# Nanobody mutations against an alphaproteobacterial stress-response A/B barrel domain-containing protein

Target sequence: MIRHIVLLKFKDSVTEADKQSIYQELDALKGHVEGIRAFHAGPNVSVETEMMRGFNDAFWFDFESAAVRDAYLVDPHHQAAGARIVAHTKGGPEGVIVVDLEI

Starting nanobody, numbered sequentially: QVQLVESGGALVQPGGSLRLSCAASGFTVRDNDMRWYRQAPGKEREWVAGIFYPGIFKSYEDSVKGRFTISRDDARNTVYLQMNSLKPEDTAVYYCAKYSTDPRLPGYIYWGQGTQVTVSS

This is the structural model for those sequences.
């Protein structure tokens, strides 16, 4: 199983409503990509605030396999969500960190 | 041997248009994320536009959206930035960039030498 973790540094102008809209779009990928086991999103609640480096939000998926993760990455609905995320992050792609764990 | 060579920078009047080119070698632009950055005098380098693998989706910084278009020519292994309705605040050195995919160089960014764009009356 792959845990796909994405850390986000949103622009100051991005509202909570904007974030929830993005997360709802991501959660809807369960209807388009078979093998998504879980989706979670929310604020970074770490107390080690200097180590957060301004990445104040995150989401993650659990994929059954690397093959499911790969199908997710090429899915057009994911690509649309990805373009939207990059448009809302500080420095475009600089505001996104991706970590994949095998669990 | 990853190399990026920008060209097409010039002096133009406000409202003018310009097309920048980034000739790439050592990798295939079709298979990679490609990005344009710019650096104005006294400012930090900022992201302008990107075209993202594996699908051909594009994203732009808000200040250039609707005026700039990123594109690529896979046969020529070249990325373009079409810049329309140019403003004095678009004056900068423009850089093409590619993030390294080599696991021995995590986070490394290949930059071109840059091409100067000056928008002035």
């Amino acid at each position: 199983m792959i845990r796909h973790i994405v850390l986000l540094k949103f622009k100051d102008s991005v509202t909570e409503a904007d974030k929830q809209s993005i997360y709802q779009e991501l959660d809807a990928l369960k209807g388009h990509v078979e093998g998504i086991r879980a989706f979670h999103a929310g604020p970074n609640v770490s107390v080690e605030t200097e180590m957060m480096r301004g990445f104040n939000d995150a989401f993650w998926f659990d994929f059954e396999s690397a093959a499911v993760r790969d199908a997710y990455l090429v899915d057009p609905h994911h690509q649309a969500a990805g373009a939207r995320i990059v448009a809302h992050t500080k420095g475009g792609p600089e505001g996104v960190i991706v970590v994949d764990l095998e669990i | 041997q990853v190399q990026l060579v920008e060209s097409g920078g010039a002096l133009v009047q406000p409202g003018g248009s310009l097309r920048l080119s980034c000739a790439a070698s050592g990798f295939t632009v079709r298979d990679n994320d490609m990005r344009w950055y710019r650096q104005a005098p006294g400012k930090e380098r900022e992201w302008v536009a990107g075209i993202f693998y594996p699908g051909i989706f594009k994203s732009y910084e808000d200040s250039v959206k609707g005026r700039f278009t990123i594109s690529r020519d896979d046969a020529r292994n070249t990325v373009y930035l079409q810049m329309n309705s140019l403003k004095p605040e678009d004056t900068a050195v423009y850089y093409c960039a590619k993030y390294s995919t080599d696991p021995r160089l995590p986070g490394y960014i290949y930059w071109g030498q840059g091409t100067q764009v000056t928008v002035s009356s």

All structures and binding effects here, however believable, are computed rather than measured.

## Step 1: Gly55 to Tyr, Tyr99 to Arg

Problem: How does the starting nanobody respond to a ring in its CDR2 loop and a positive charge in CDR3?

Solution: Predicted affinity rises. The start has no reliable binding pose, but now Tyr55 rests against target Leu73 and Val74, its backbone hydrogen-bonds to target Gln79, and Arg99 forms a salt bridge with target Glu94. Both mutations carry forward into the incumbent, the best design so far.

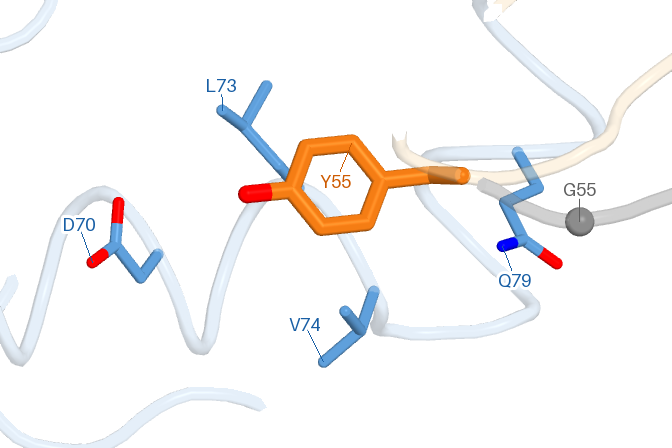
Gly55 to Tyr near target Leu73, Val74 and Gln79, with the old side chain gray, the new one orange and target residues blue. Dashes in these pictures mark polar contacts in a single prediction; the text follows the consensus of the predictions, so the two can differ.

## Step 2: Tyr55 to Gly

Problem: What happens if this CDR2 position returns to glycine while Arg99 stays?

Solution: The predicted effect is strongly negative. Without the tyrosine lying on target Leu73 and Val74, no dependable pose emerges, so Arg99 appears insufficient in this background. The incumbent stays.

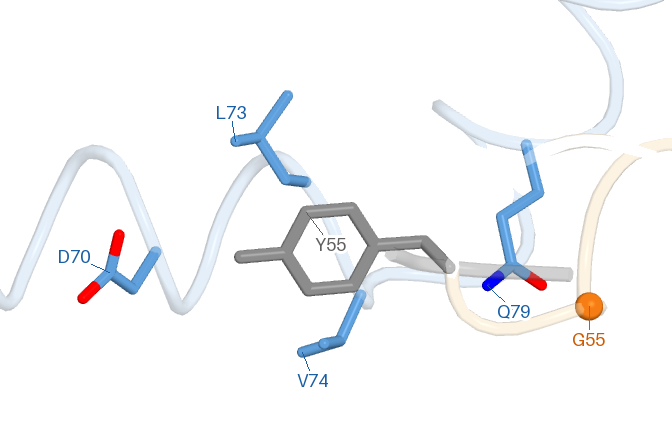
Tyr55 to Gly, overlaid on the earlier pose, near target Leu73, Val74 and Gln79.

## Step 3: Tyr55 to Gly, Phe57 to Met

Problem: What if that glycine comes with a nearby CDR2 methionine?

Solution: The pair is predicted to be advantageous and enters the incumbent. Position 55 loses its contacts, Met57 takes over the phenylalanine's place against target Gln79, Gly82 and Ala83, and binder Ile56 gains contact with target Val74 and Gln79. Only Met57 separates this variant from step 2, suggesting that a flexible chain fits this helical surface better than a rigid ring.

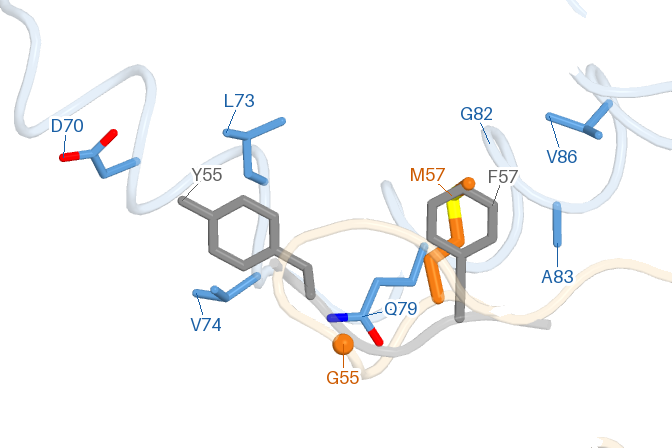
Phe57 to Met and Tyr55 to Gly near target Val74, Gln79, Gly82 and Ala83.

## Step 4: Phe52 to Tyr, Met57 to Gln

Problem: How do more polar side chains fare at these CDR2 positions?

Solution: Predicted affinity falls sharply, and neither is kept. Phe52 lies against target Val86 and Pro93 in the incumbent, and Met57 against target Gln79, Gly82 and Ala83, but the variant cannot be placed reliably. Burying a hydroxyl or amide without a hydrogen-bond partner may be the cost.

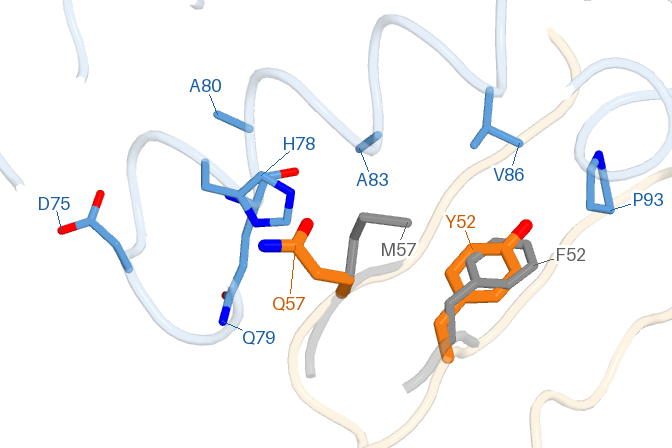
Phe52 to Tyr and Met57 to Gln, overlaid on the earlier pose, near target Gln79, Val86 and Pro93.

## Step 5: Tyr53 to Phe, Ile56 to Arg, Met57 to Phe

Problem: What follows when CDR2 loses a hydroxyl and gains a charge and a ring?

Solution: The trio is predicted to be very damaging and is dropped. No trustworthy pose remains. In the incumbent, Tyr53 only grazes target Leu73, while Ile56 and Met57 both lean on target Gln79. Pairing Phe57 with Gly55 echoes step 2, though the other mutations may contribute.

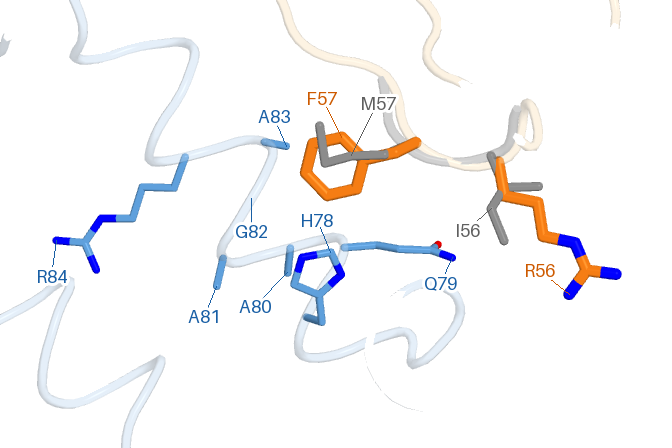
Ile56 to Arg and Met57 to Phe, overlaid on the earlier pose, near target Gln79, Gly82 and Ala83.

## Step 6: Ile56 to Gly

Problem: What does removing this CDR2 side chain do?

Solution: The predicted effect is positive, and Gly56 is kept. The isoleucine's contacts with target Val74 and Gln79 vanish, but binder Pro54 reaches target Leu73, the Gly55 backbone hydrogen-bonds to target Gln79, and binder Asp62 forms a salt bridge with target Lys11. Glycine's flexibility may let the loop settle more closely.

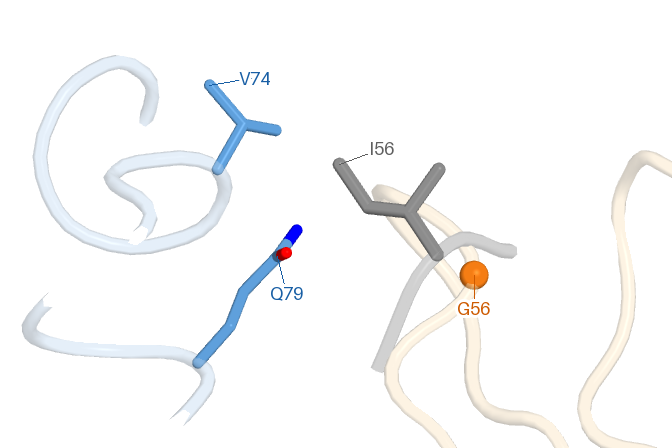
Ile56 to Gly beside target Val74 and Gln79.

## Step 7: Pro54 to Leu

Problem: How does leucine compare with proline in CDR2?

Solution: Predicted affinity falls steeply, so proline stays. Pro54 touches both target Leu73 and Val74, whereas leucine retains only Leu73. Both are nonpolar, so proline's compact shape or its restraint of the backbone probably matters.

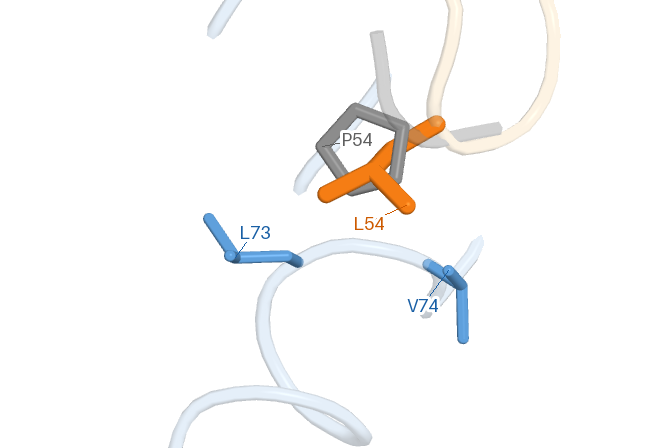
Pro54 to Leu beside target Leu73 and Val74.

## Step 8: Met34 to Val, Arg104 to Asp, Leu105 to Lys

Problem: What comes of a smaller CDR1 residue and rearranged CDR3 charges?

Solution: Together they are predicted to be helpful, and all three join the incumbent. None contacts the target steadily, before or after. The salt bridge from binder Arg99 to target Glu94, seen in step 1 but absent from the preceding incumbent, returns. An indirect effect on loop shape is plausible, but no single mutation can be credited.

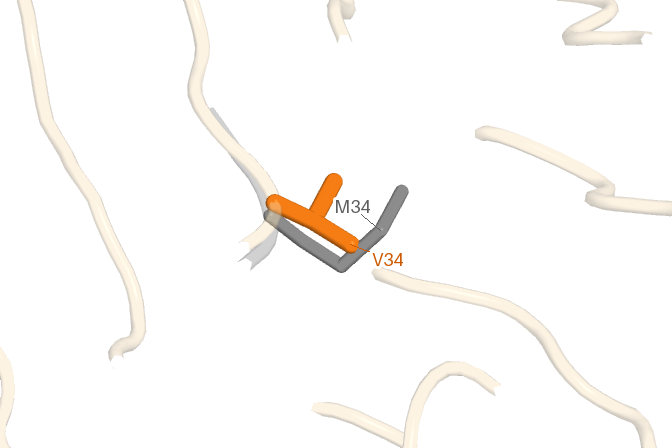
Met34 to Val, with no target residue close enough to draw.

## Step 9: Phe52 to Met, Arg99 to Tyr

Problem: What if CDR2 gives up a ring and CDR3 trades a charge for one?

Solution: The combination is predicted to be very harmful and is discarded. Met52 keeps target Pro93 but loses Val86, and neutral Tyr99 merely brushes target Glu94 where arginine forms a salt bridge. Binder Ser59 also loses its hydrogen bond to the backbone of target Ala83. Either mutation could be responsible.

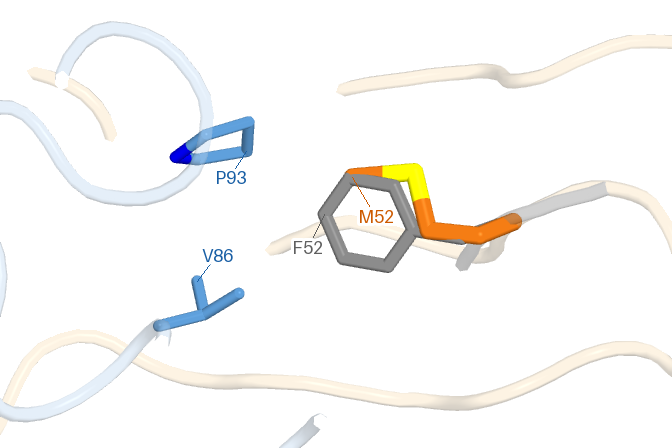
Phe52 to Met beside target Val86 and Pro93.

## Step 10: Met57 to Leu, Ser59 to Trp, Ile109 to Asn

Problem: How do branching and bulk in CDR2 combine with a CDR3 amide?

Solution: The predicted effect is heavily negative, and the incumbent stands. The variant has no convincing pose. Ser59 nestles against target Ala83 and Val86, where tryptophan may not fit. Ile109 hardly reaches target Glu94, but neither its replacement nor that of Met57 can be cleared.

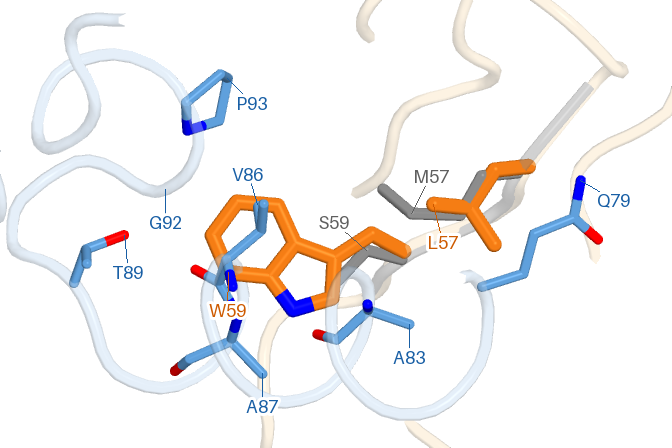
Met57 to Leu and Ser59 to Trp, overlaid on the earlier pose, near target Gln79, Ala83 and Val86.

## Step 11: Arg35 to Tyr, Ser59 to Val, Ile109 to Arg

Problem: What if CDR1 loses an arginine, CDR3 gains one and CDR2 loses a hydroxyl?

Solution: Predicted affinity falls a long way, and nothing carries forward. Tyr35 still touches target Pro93 but lacks the salt bridge to Glu94, and Arg109 makes no lasting contact to compensate. Val59 loses the hydrogen bond and moves from target Ala83 and Val86 to Ala87.

The whole pose shifts. Binder Phe52 trades target Pro93 for Ala83, binder Pro54 trades target Leu73 for Ala80, and framework Trp47 leaves target Val86. The lost polar bonds may be what keeps the nanobody aligned.

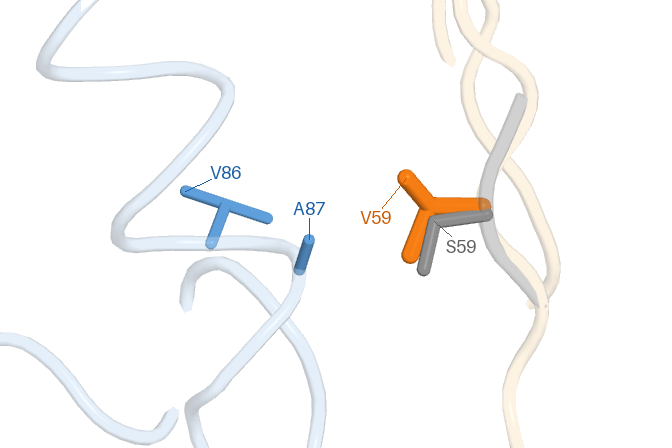
Ser59 to Val near target Val86 and Ala87, with the old binder overlaid on the new pose.

## Step 12: Lys58 to Ile, Ser59 to Tyr

Problem: How do a branched residue and an aromatic neighbour fare in CDR2?

Solution: They are predicted to be severely damaging and are not kept. Ile58 loses lysine's faint contact with target Ala83. Tyr59 covers target Gly82, Ala83 and Val86 but lacks serine's hydrogen bond. Binder Phe52, Pro54 and Gly55 lose their links to target Val86, Val74 and Gln79 respectively, as though the ring props the loop away.

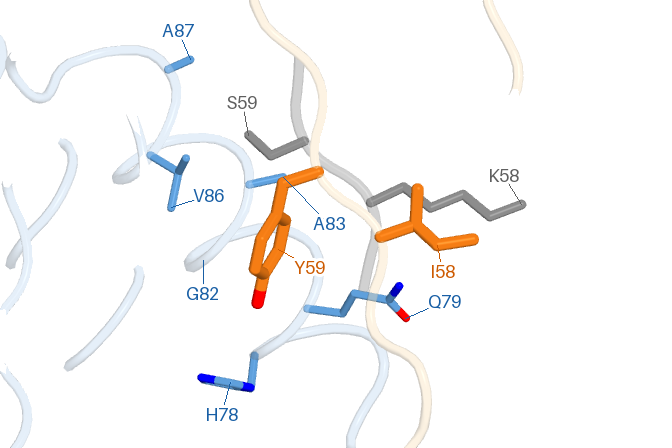
Lys58 to Ile and Ser59 to Tyr near target Gly82, Ala83 and Val86.

## Step 13: Pro54 to Trp, Ser59 to Trp

Problem: What do two tryptophans do in CDR2?

Solution: Predicted affinity falls drastically, leaving the incumbent in place. No credible pose is found. Proline against target Leu73 and Val74, and serine against target Ala83 and Val86, are both small residues lying on helices, so crowding is a likely cause.

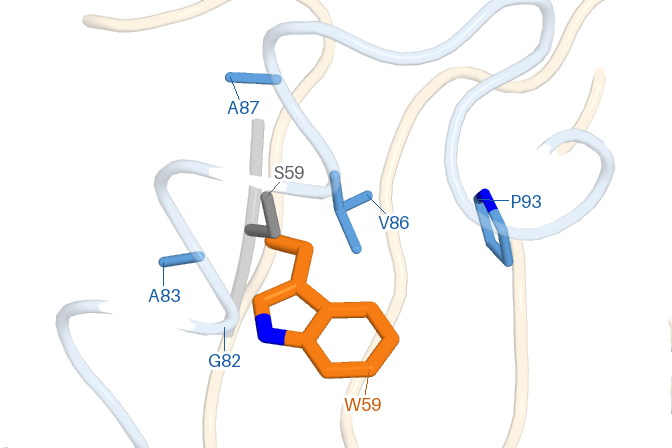
Ser59 to Trp near target Ala83, Val86 and Ala87.

## Step 14: Phe52 to Ile, Ser59 to Asn

Problem: What if these CDR2 residues change shape but stay nonpolar and polar, respectively?

Solution: The predicted effect is strongly negative, and both are dropped. Ile52 loses phenylalanine's hold on target Val86 and Pro93. Asn59 touches target Val86 but no longer bonds to Ala83. Matching polarity seems insufficient without matching geometry.

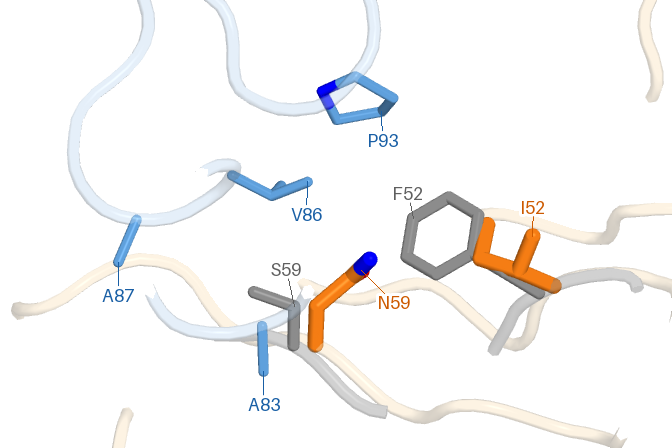
Phe52 to Ile and Ser59 to Asn near target Ala83, Val86 and Pro93.

## Step 15: Asp104 to Ser

Problem: Does this negative charge in CDR3 matter?

Solution: Its removal is predicted to be harmless but brings no clear gain, so Asp104 stays. Neither residue contacts the target steadily, which suggests that step 8's benefit does not require this charge.

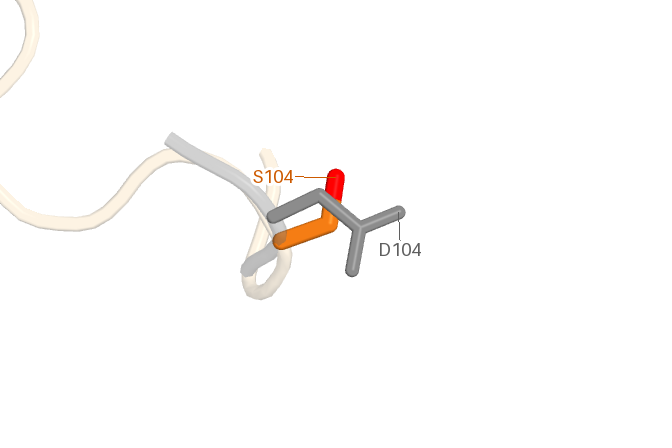
Asp104 to Ser, with no target residue near enough to show.

## Step 16: Ile109 to Thr

Problem: How does a smaller, polar residue fare at this CDR3 position?

Solution: Threonine is predicted to be tolerated, with essentially no change. Only a glancing contact with target Glu94 disappears, and it apparently contributes little. The incumbent keeps Ile109.

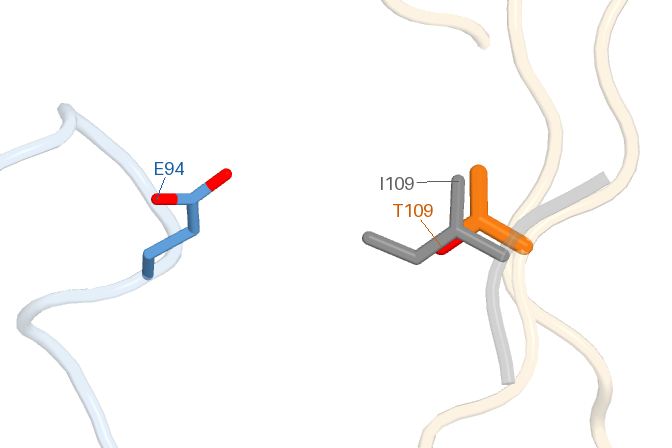
Ile109 to Thr near target Glu94.

## Step 17: Pro54 to Phe, Arg99 to Lys

Problem: What results from an aromatic ring in CDR2 and a different positive residue in CDR3?

Solution: The pair is predicted to be highly harmful and is set aside. Phe54 keeps target Leu73 and Val74 and adds Asp70, but Lys99 only skims target Glu94, without a salt bridge. Losing arginine's reach, proline's rigidity or both may outweigh the added contact.

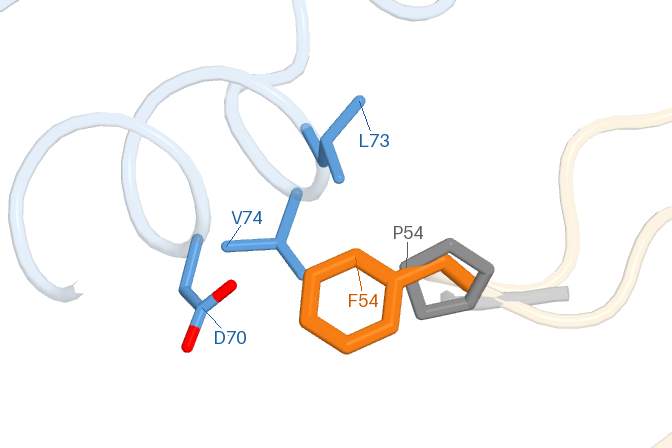
Pro54 to Phe beside target Asp70, Leu73 and Val74.

## Step 18: Phe52 to Leu

Problem: How does leucine compare with this CDR2 ring?

Solution: Predicted affinity falls greatly, so Phe52 stays. Leucine retains target Pro93 but loses Val86. Binder Tyr37 also loses its hydrogen bond to target Glu94, and binder Pro54 parts from target Val74. As this mutation comes alone, it suggests that the ring supports contacts well beyond its own.

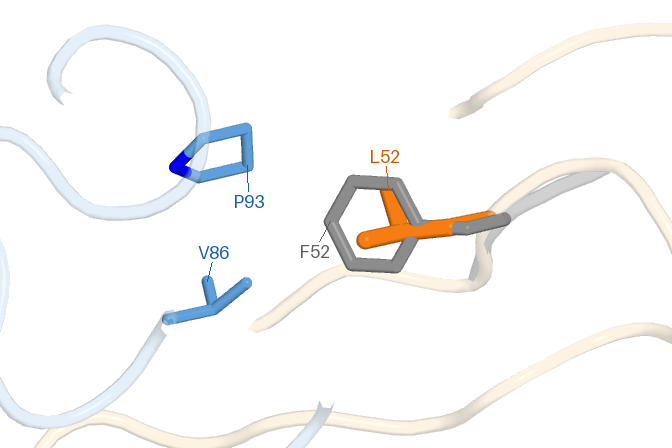
Phe52 to Leu beside target Val86 and Pro93.

## The final design and what the target wants

The best design overall is the incumbent from step 8, with predicted binding far better than the start's. It carries Met34 to Val, Ile56 to Gly, Phe57 to Met, Tyr99 to Arg, Arg104 to Asp and Leu105 to Lys, and its interface is modelled with confidence.

Final sequence: QVQLVESGGALVQPGGSLRLSCAASGFTVRDNDVRWYRQAPGKEREWVAGIFYPGGMKSYEDSVKGRFTISRDDARNTVYLQMNSLKPEDTAVYYCAKRSTDPDKPGYIYWGQGTQVTVSS

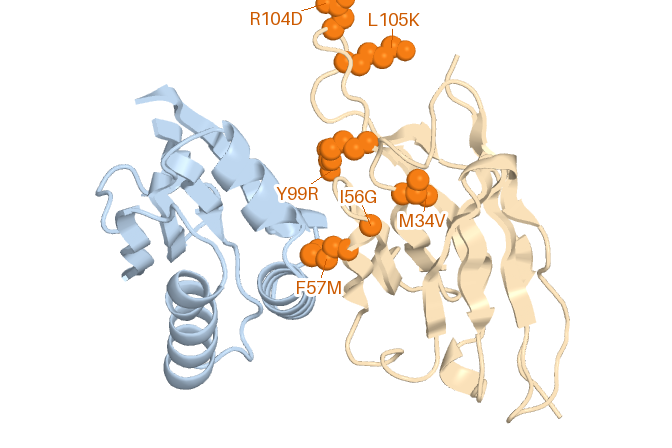
The final complex, with the target pale blue, the binder pale orange and side chains that differ from the start as orange spheres.

The predictions favor a CDR2 that fits closely against the target's helices. Compact Pro54 meets target Leu73 and Val74, while Gly55, beside flexible Gly56, offers its backbone to target Gln79. Pliable Met57 lies over target Gln79, Gly82 and Ala83, and small Ser59 hydrogen-bonds to the Ala83 backbone. The binder's aromatic Phe52 and Trp47 cover target Val86 and Pro93.

They also favor complementary polar partners. Target Glu94 takes salt bridges from binder Arg35 and Arg99 and a hydrogen bond from framework Tyr37, while target Lys11 pairs with framework Glu61 in the final model. Binder positions 104 and 109 appear more permissive.

The clearest mutations to avoid are leucine at binder positions 52 and 54. The predictions also disfavor larger residues at 59, Phe57 alongside Gly55, and replacing Arg35 or Arg99, although the evidence at 35, 59 and 99 comes only from combined mutations.